# Substitutions in a minibinder against a Leptospira PF11681 family protein

The target is a PF11681 family protein from Leptospira.

Target sequence: MADKFLGTYDPSQVTLSISGRLVSGFFDGTFISIKRTDSENYKTHVGAKGEVSRTKNNNTTGSITFTLKGTSPDNAFLDLIKYQPSAFPVLVKNNSDGKFMAVASQAWINTEPDKEFGLEETGVEWVLMCADLNKSHLPS

Starting binder sequence: SPLYYMTEKEAEVYLELLKEMTRIAKSGEESDITEEVVFNFLKALAPYMPSEELVKRFIRELEKEGLNLTEKDKQEILDAWRNR

Computed backbone of the complex, before any changes:
């Protein structure tokens, strides 16, 4: 008899590294989002006699959006580097089931977060743009 | 100069991540994680290491894992540290 599939995702095993620093203090919900600017891999072209060709998309740019708790000390770190002229390395890794890695060597803070104060703590959303975003699901 | 340097604990995490990236790049499977990606990330990370000896350790360990680095590549990584 075949075994049933069982996977265990542990959100505490998702790590974010920025400029050689391990970031902590994530907010709840969807706290990291990783997106290619253009996720289309090929453009298809059909010739007059039905000949088919594909043009590879070489756009490696993308974004990493993440949300920290308003109390995270890493908000101050990110404020410190938000205007730095040099790009910095960034990496996201899921170490639990559903292993995944996203890496860029040239990233910058693209969007400064708004700040809100209310009766309850609110998240602080940071947006990184990456010139060279490379991502892959990893074997277990 | 960088505003901070990685801790020893962070360095070990990065070394394991780079080894994993190298294994993916060398696997023969088509993926976005190539040897060029590993090299570029290591070079970008080097300025945040607290010593040149740690940079050299990363180079040695990744070559042991199978990363192909020319002497020019290694010098570029060391220079990234020395000039930051």
């Amino acid at each position: 008899m075949a075994d049933k599939f069982l996977g265990t995702y542990d959100p505490s095993q998702v790590t974010l590294s920025i400029s050689g620093r391990l970031v902590s203090g994530f907010f709840d919900g969807t706290f990291i989002s990783i997106k290619r600017t253009d996720s289309e891999n090929y453009k298809t072209h059909v010739g007059a006699k039905g000949e088919v060709s594909r043009t590879k998309n070489n756009n490696t740019t993308g974004s990493i959006t993440f949300t920290l708790k308003g109390t995270s000390p890493d908000n101050a770190f990110l404020d410190l580097i938000k205007y730095q002229p040099s790009a910095f390395p960034v990496l996201v890794k899921n170490n639990s089931d559903g292993k995944f890695m996203a890496v860029a060597s040239q990233a910058w803070i693209n969007t400064e977060p708004d700040k809100e104060f209310g009766l309850e703590e609110t998240g602080v959303e940071w947006v990184l743009m990456c010139a060279d975003l490379n991502k892959s699901h990893l074997p277990s | 100069s960088p505003l901070y340097y990685m801790t020893e604990k962070e360095a070990e995490v990065y070394l394991e991540l780079l080894k994993e990236m190298t294994r993916i790049a060398k696997s023969g499977e088509e993926s976005d994680i190539t040897e060029e990606v590993v090299f570029n990330f290591l070079k970008a990370l080097a300025p945040y290491m607290p010593s040149e000896e740690l940079v050299k350790r990363f180079i040695r360990e990744l070559e042991k894992e199978g990363l192909n680095l020319t002497e020019k590549d290694k010098q570029e990584i060391l220079d990234a540290w020395r000039n930051r």

All structures and outcomes here are model predictions, so experiments might show different effects on binding.

## Met6Glu

Met6Glu scores below the starting design and is not kept. The binder's Met6, in the loop before helix 1, only grazes target Gly20, and glutamate finds no lasting partner. Nearby, binder Tyr4 stops resting against target Arg21, and binder Glu10 loses its hydrogen bond to the backbone of target Leu22. The cost may therefore come from unsettling the neighbours.

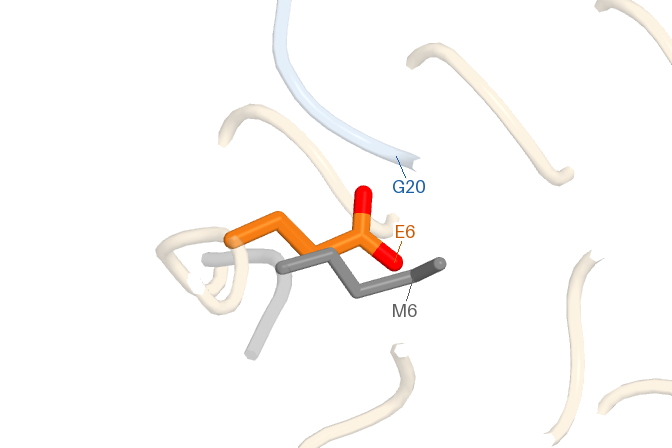
Met6Glu is shown beside target Gly20, with the old side chain in gray, the new one in orange and the target in blue. Each close-up shows one of several predicted models, with close polar atoms joined by dashes; the description keeps to bonds found in a majority of the models.

## Met21Trp

With Met21Trp, the candidate scores far below the starting design. Met21, in the binder's helix 1, lies against the hydrophobic target residues Met101 and Val103. With tryptophan there, the binder cannot be placed reliably on the target. A flexible methionine probably fits a space that a large, rigid ring does not.

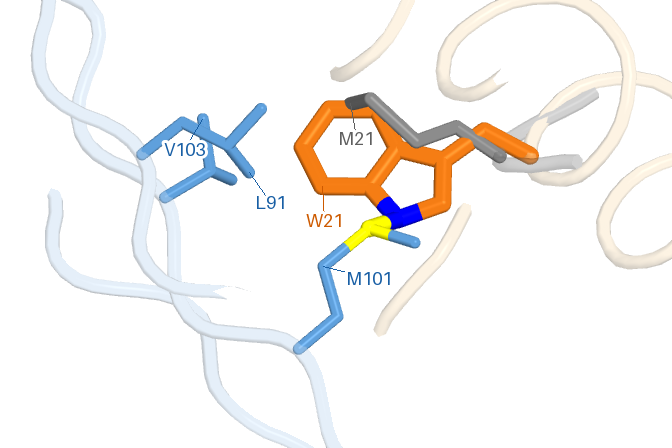
Met21Trp is shown with target Leu91, Met101 and Val103.

## Tyr4Lys

Tyr4Lys scores about level with the starting design, which stays in place. The binder's loop tyrosine hydrogen-bonds to the target backbone from Ile18 through Arg21 and touches target Ser19, Gly20, Arg21 and Phe77. Lysine gives these up and puts a positive charge near that of Arg21. The contacts do not explain why this makes so little difference.

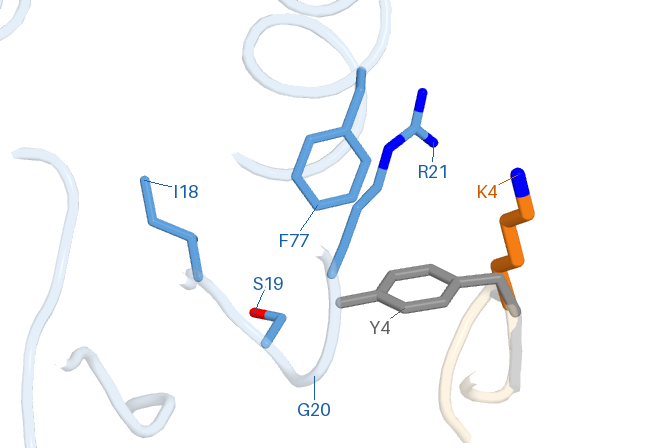
Tyr4Lys appears among target Ile18, Ser19, Gly20, Arg21 and Phe77.

## Glu20Tyr

The Glu20Tyr candidate scores below the starting design. Glu20, in the binder's helix 1, forms a salt bridge with target Lys93. Tyrosine lies against target Lys93 and Leu138 but offers no opposite charge, and binder Ile33 also loses touch with target Asn134. The added packing seems a poor exchange for the charge pair.

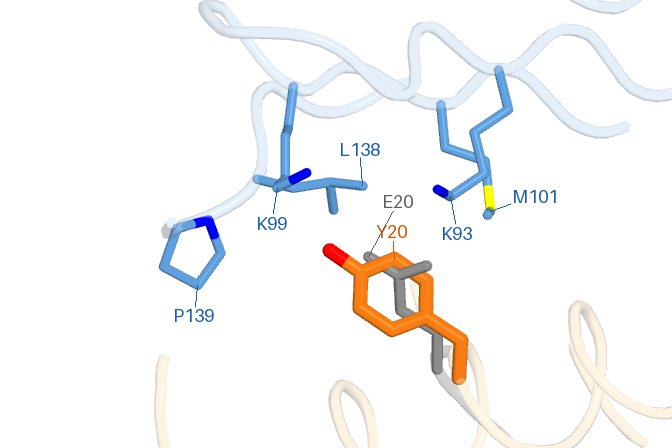
Glu20Tyr is drawn with nearby target residues, including Lys93, Met101 and Leu138.

## Glu10Trp

Glu10Trp leaves the score essentially unchanged and is not carried forward. In helix 1, binder Glu10 touches target Leu22 and hydrogen-bonds to its backbone. Tryptophan drops that bond and leans on both Arg21 and Leu22 of the target. Binder Met6 takes over from Tyr4 against target Gly20, while binder Tyr14 loses its hydrogen bond to target Ser17. Gains and losses may roughly cancel.

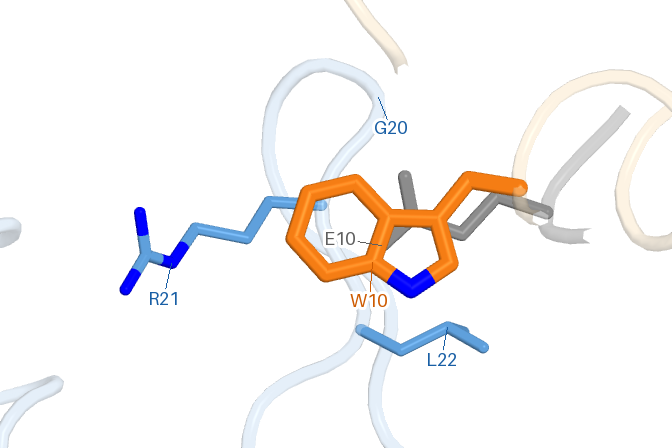
Glu10Trp is shown next to target Gly20, Arg21 and Leu22.

## Phe41Asn

Phe41Asn scores above the starting design, making this candidate the best design so far. Phe41, in the binder's helix 2, covers target Pro89, Leu91 and Val103. Asparagine keeps the Val103 contact, reaches target Ser105 and hydrogen-bonds to its backbone. A small amide may suit this border between hydrophobic side chains and accessible backbone better than a ring does.

Other contacts shift too. Binder Met6 replaces Tyr4 against target Gly20, and binder Glu10 meets target Arg21. Binder Tyr14 gains contact with target Leu91 but loses its hydrogen bonds to target Ser17 and the Gly20 backbone.

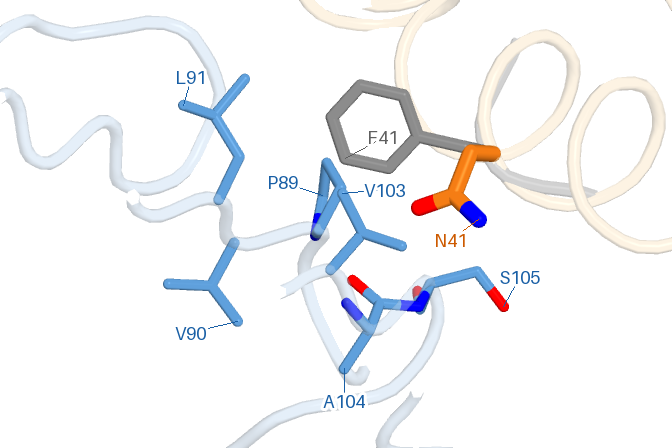
Phe41Asn is shown with target residues including Pro89, Leu91, Val103 and Ser105.

## Glu10Tyr

Added to the Phe41Asn design, Glu10Tyr scores far below it. The binder's new tyrosine still touches target Arg21 and Leu22 but lacks glutamate's hydrogen bond to the Leu22 backbone. Tryptophan lacks that bond too, with no clear penalty in the starting design, so its loss alone does not account for the large drop.

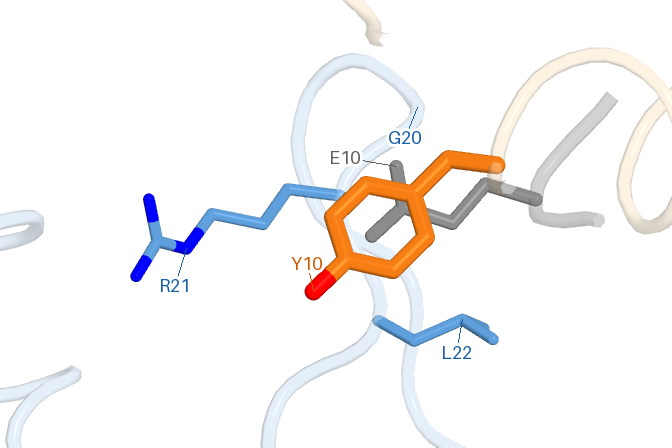
Glu10Tyr is drawn alongside target Gly20, Arg21 and Leu22.

## Tyr48Glu

Tyr48Glu puts the score far below that of the best design so far. Tyr48, in the binder's helix 2, rests on target Ser19 and Pro89, whereas the glutamate candidate has no dependable predicted placement. Aromatic rings often stack well on proline, so trading that surface for a charge plausibly removes an important support.

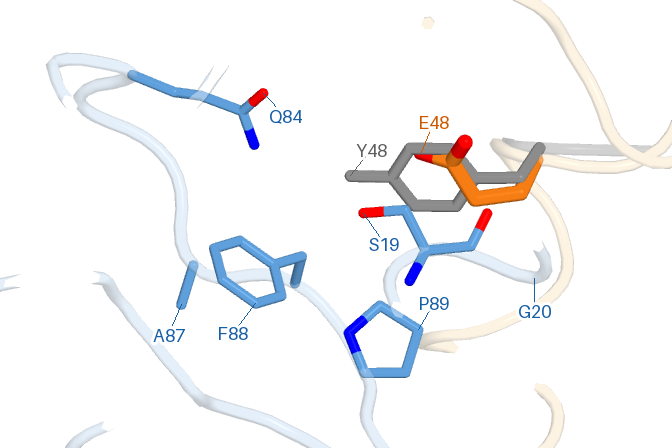
Tyr48Glu is laid onto the earlier design's pose, near target Ser19, Gln84, Phe88 and Pro89.

## Asp32Glu

The Asp32Glu candidate scores above the best design so far and replaces it, now carrying Asp32Glu+Phe41Asn. Binder Asp32, a loop residue, pairs with target Arg36 in the starting design but only brushes target Asn134 once Phe41Asn is present. Glutamate makes the Arg36 salt bridge, lies against target Asn134 and Lys135, and hydrogen-bonds to the Lys135 backbone. One extra methylene probably gives the same charge the reach it needs.

Elsewhere, binder Ile24 and Ile33 gain contact with target Leu138 and Asn134, respectively. Binder Asn41 adds a hydrogen bond to the backbone of target Ala104 while losing its packing against target Ser105.

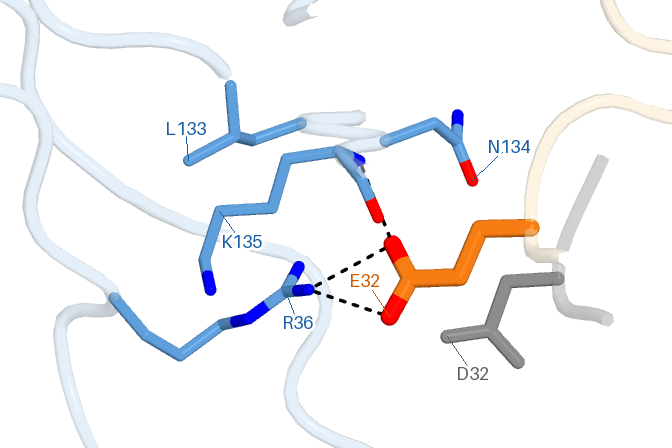
Asp32Glu is shown with target Arg36, Leu133, Asn134 and Lys135.

## Met6His

Met6His scores below the best design so far. Both methionine and histidine at this binder loop position touch target Gly20, and the only other change is a new contact between binder Tyr48 and target Phe88. The contacts leave the drop unexplained, although both polar replacements tried here fare worse than methionine.

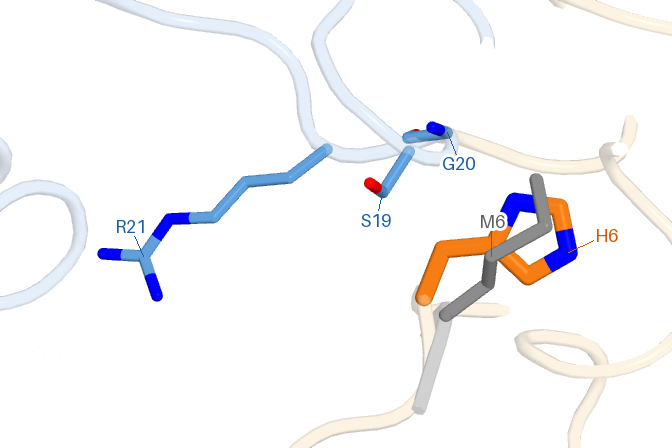
Met6His appears beside target Ser19, Gly20 and Arg21.

## Val37Ala

With Val37Ala, the candidate scores on a par with the best design so far, and valine stays. Val37, in the binder's helix 2, sits against target Asn134, which the shorter alanine hardly reaches. That contact appears to contribute little.

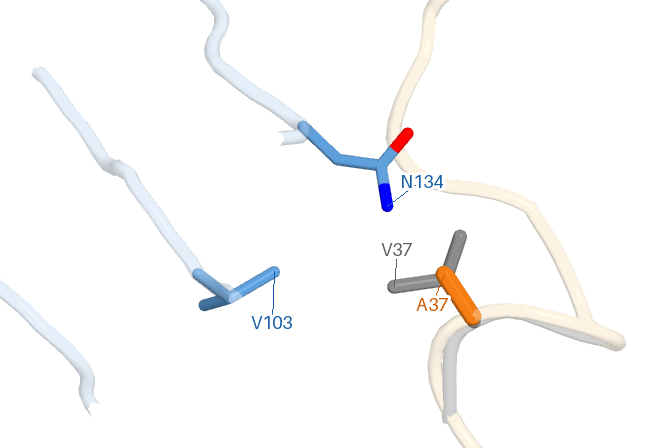
Val37Ala is drawn with target Val103 and Asn134.

## Ala44Leu

Ala44Leu scores far below the best design so far. The methyl group of Ala44, in the binder's helix 2, fits against target Pro89 and Ser105. With leucine, the modelled complex is too uncertain to read contacts from. The helix probably runs too close to the target here to accommodate a bulky side chain.

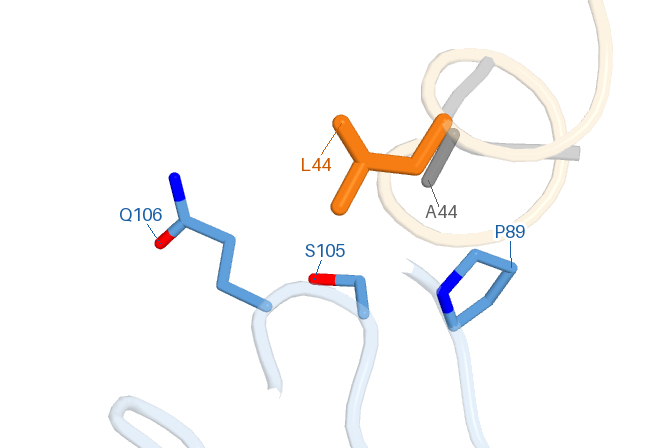
Ala44Leu is shown with target Pro89, Ser105 and Gln106.

## Tyr14Asn

Tyr14Asn scores above the best design so far and is carried forward with Asp32Glu+Phe41Asn. Before the substitution, Tyr14 in the binder's helix 1 touches target Ser17 and Gly20 without hydrogen-bonding to either. Asparagine keeps the Gly20 contact and bonds to both Ser17 and the Gly20 backbone, suggesting that a short amide better matches these polar groups.

Further along the helix, binder Leu17 and Glu20 gain contact with target Met101, and Glu20 also meets target Leu138, perhaps because the helix settles closer. Binder Asn41 gives up its contact with target Val103 and its bond to the Ala104 backbone.

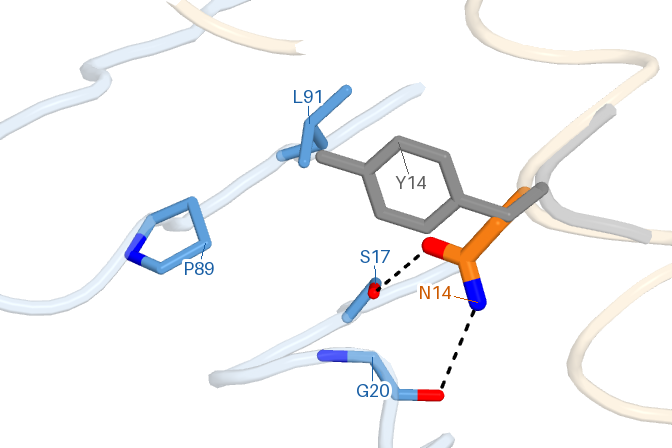
Tyr14Asn appears among target Ser17, Gly20, Pro89 and Leu91.

## Ser31Ala

The score with Ser31Ala about matches the best design so far, so serine remains. This binder loop residue only skims target Ser136, and alanine holds no persistent contact. Binder Ile24 picks up target Met101 and binder Ile33 picks up target Lys135, with no evident benefit.

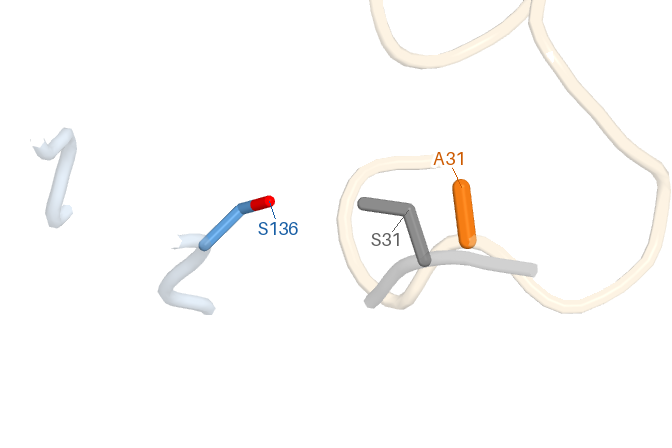
Ser31Ala is shown near target Ser136.

## Leu3Ala

Leu3Ala scores about even with the best design so far and is not adopted. Leu3, in the binder's N-terminal loop, touches Leu80 in a target helix. Alanine loses this hydrophobic contact, which seems to matter little.

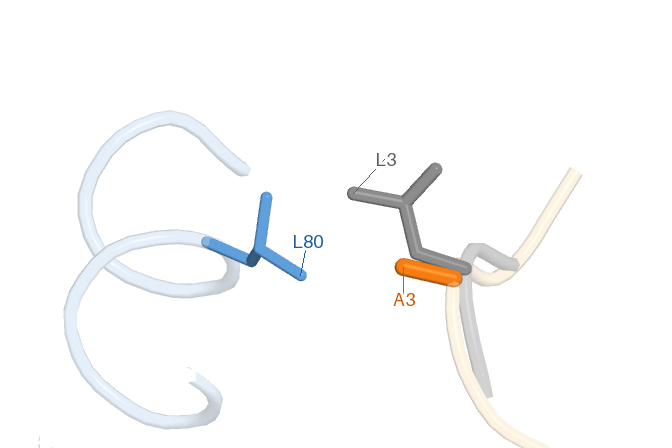
Leu3Ala is drawn with target Leu80.

## Leu3Gly

The Leu3Gly candidate scores much the same as the best design so far, and leucine stays. Glycine removes the binder's side chain altogether, along with its contact with target Leu80. As with alanine, the result suggests that this contact is dispensable.

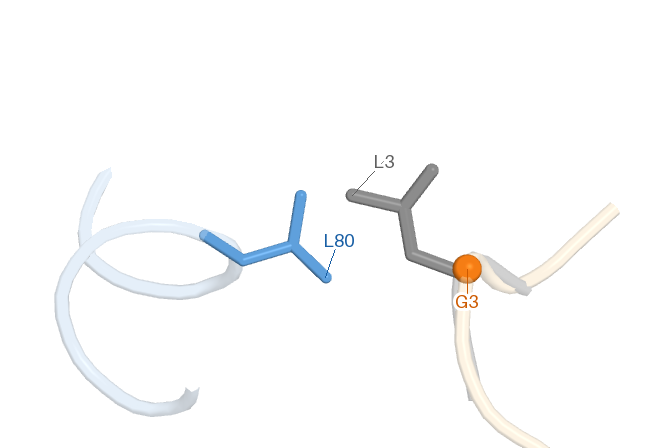
Leu3Gly is shown beside target Leu80.

## Tyr4Lys on Tyr14Asn+Asp32Glu+Phe41Asn

In this background, Tyr4Lys scores roughly level with the best design so far and is not kept. Binder Tyr4 now rests only on target Arg21 and Phe77. Lysine loses both contacts and again sits near the like charge of Arg21. The same result in two backgrounds suggests that this part of the loop adds little to predicted binding.

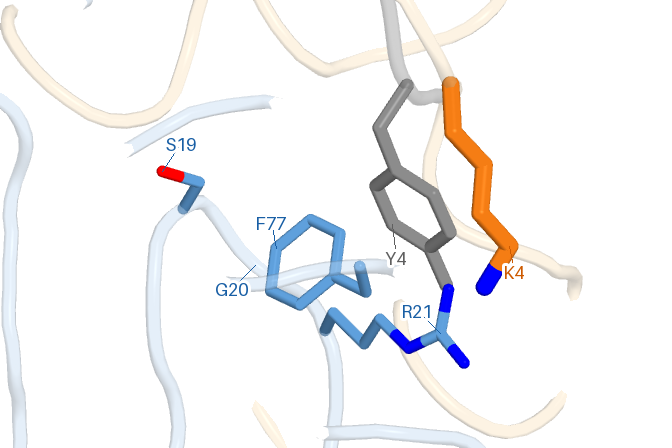
Tyr4Lys is drawn with target Ser19, Gly20, Arg21 and Phe77.

## Leu17Lys

Leu17Lys brings the score below that of the best design so far. Leu17, in the binder's helix 1, nestles against target Leu91, Lys93 and Met101. Lysine keeps those contacts and adds hydrogen bonds to target Thr15, Ser17 and the Leu91 backbone. These may not repay the cost of placing a charge in a largely hydrophobic patch beside another lysine.

Binder Asn41 and Leu45 also gain contact with target Val103 and Leu91, respectively, while binder Asn14 and Ile33 lose their packing against target Gly20 and Asn134.

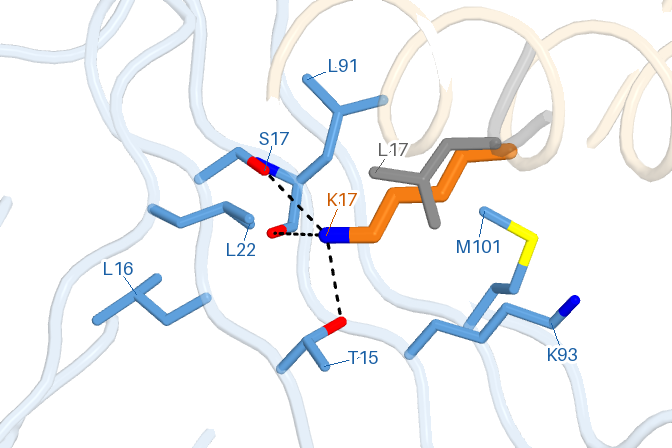
Leu17Lys is shown with target residues including Thr15, Ser17, Leu91, Lys93 and Met101.

## Val13Glu

Val13Glu scores about the same as the best design so far and is not carried forward. Valine and glutamate both touch target Leu22 from the binder's helix 1. The position is probably exposed enough to keep that contact while leaving the charge in water.

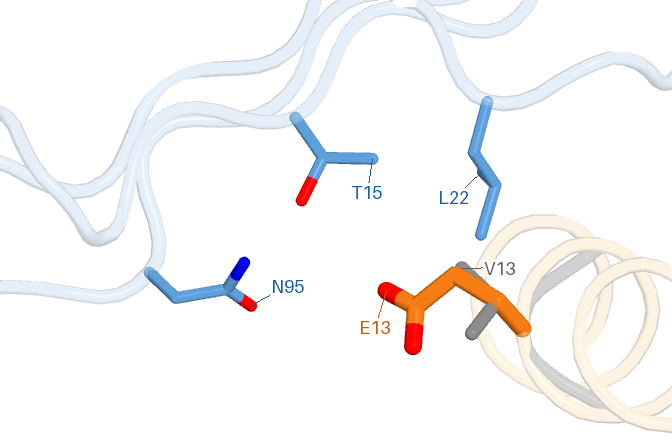
Val13Glu appears with target Thr15, Leu22 and Asn95.

## Tyr14Asn+Asp32Glu+Phe41Asn

The best design overall carries Tyr14Asn+Asp32Glu+Phe41Asn. It scores far above the starting design, and its interface is predicted with confidence.

Final binder sequence: SPLYYMTEKEAEVNLELLKEMTRIAKSGEESEITEEVVFNNLKALAPYMPSEELVKRFIRELEKEGLNLTEKDKQEILDAWRNR

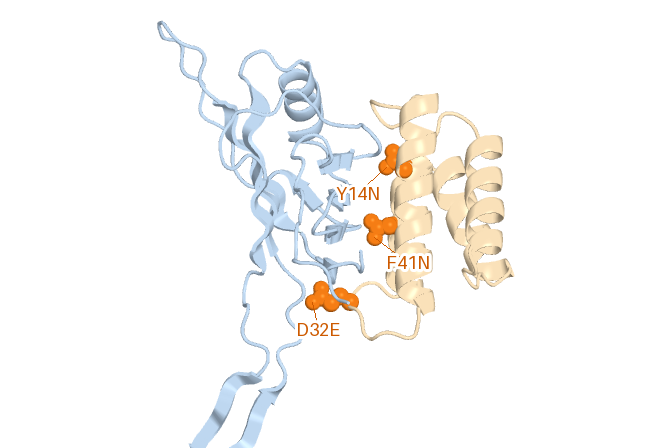
The whole final complex shows the target in pale blue and the binder in pale orange, with the side chains from Tyr14Asn+Asp32Glu+Phe41Asn as orange spheres.

## What this target wants from a binder

The predictions favor a closely fitted hydrophobic centre. On binder helix 1, Leu17 and the flexible Met21 cover the target patch of Leu91, Met101 and Val103. On helix 2, a small residue at position 44 and an aromatic ring at position 48 meet target Pro89.

Around that centre, they favor polar side chains of suitable length. Binder Asn14 hydrogen-bonds to target Ser17 and the Gly20 backbone, while binder Glu20 and Glu32 pair with target Lys93 and Arg36, respectively. Asparagine is also preferred to phenylalanine at binder position 41, although in the final complex it simply rests against target Ser105, without its earlier hydrogen bonds.

The changes most strongly disfavored are added bulk at binder positions 21 and 44, glutamate at 48 and tyrosine at 10, though tryptophan at 10 is tolerated in the starting design. The predictions also argue against lysine at 17, tyrosine at 20, and glutamate or histidine at 6. Binder positions 3, 4, 13, 31 and 37 accept the substitutions tried with little change in predicted binding.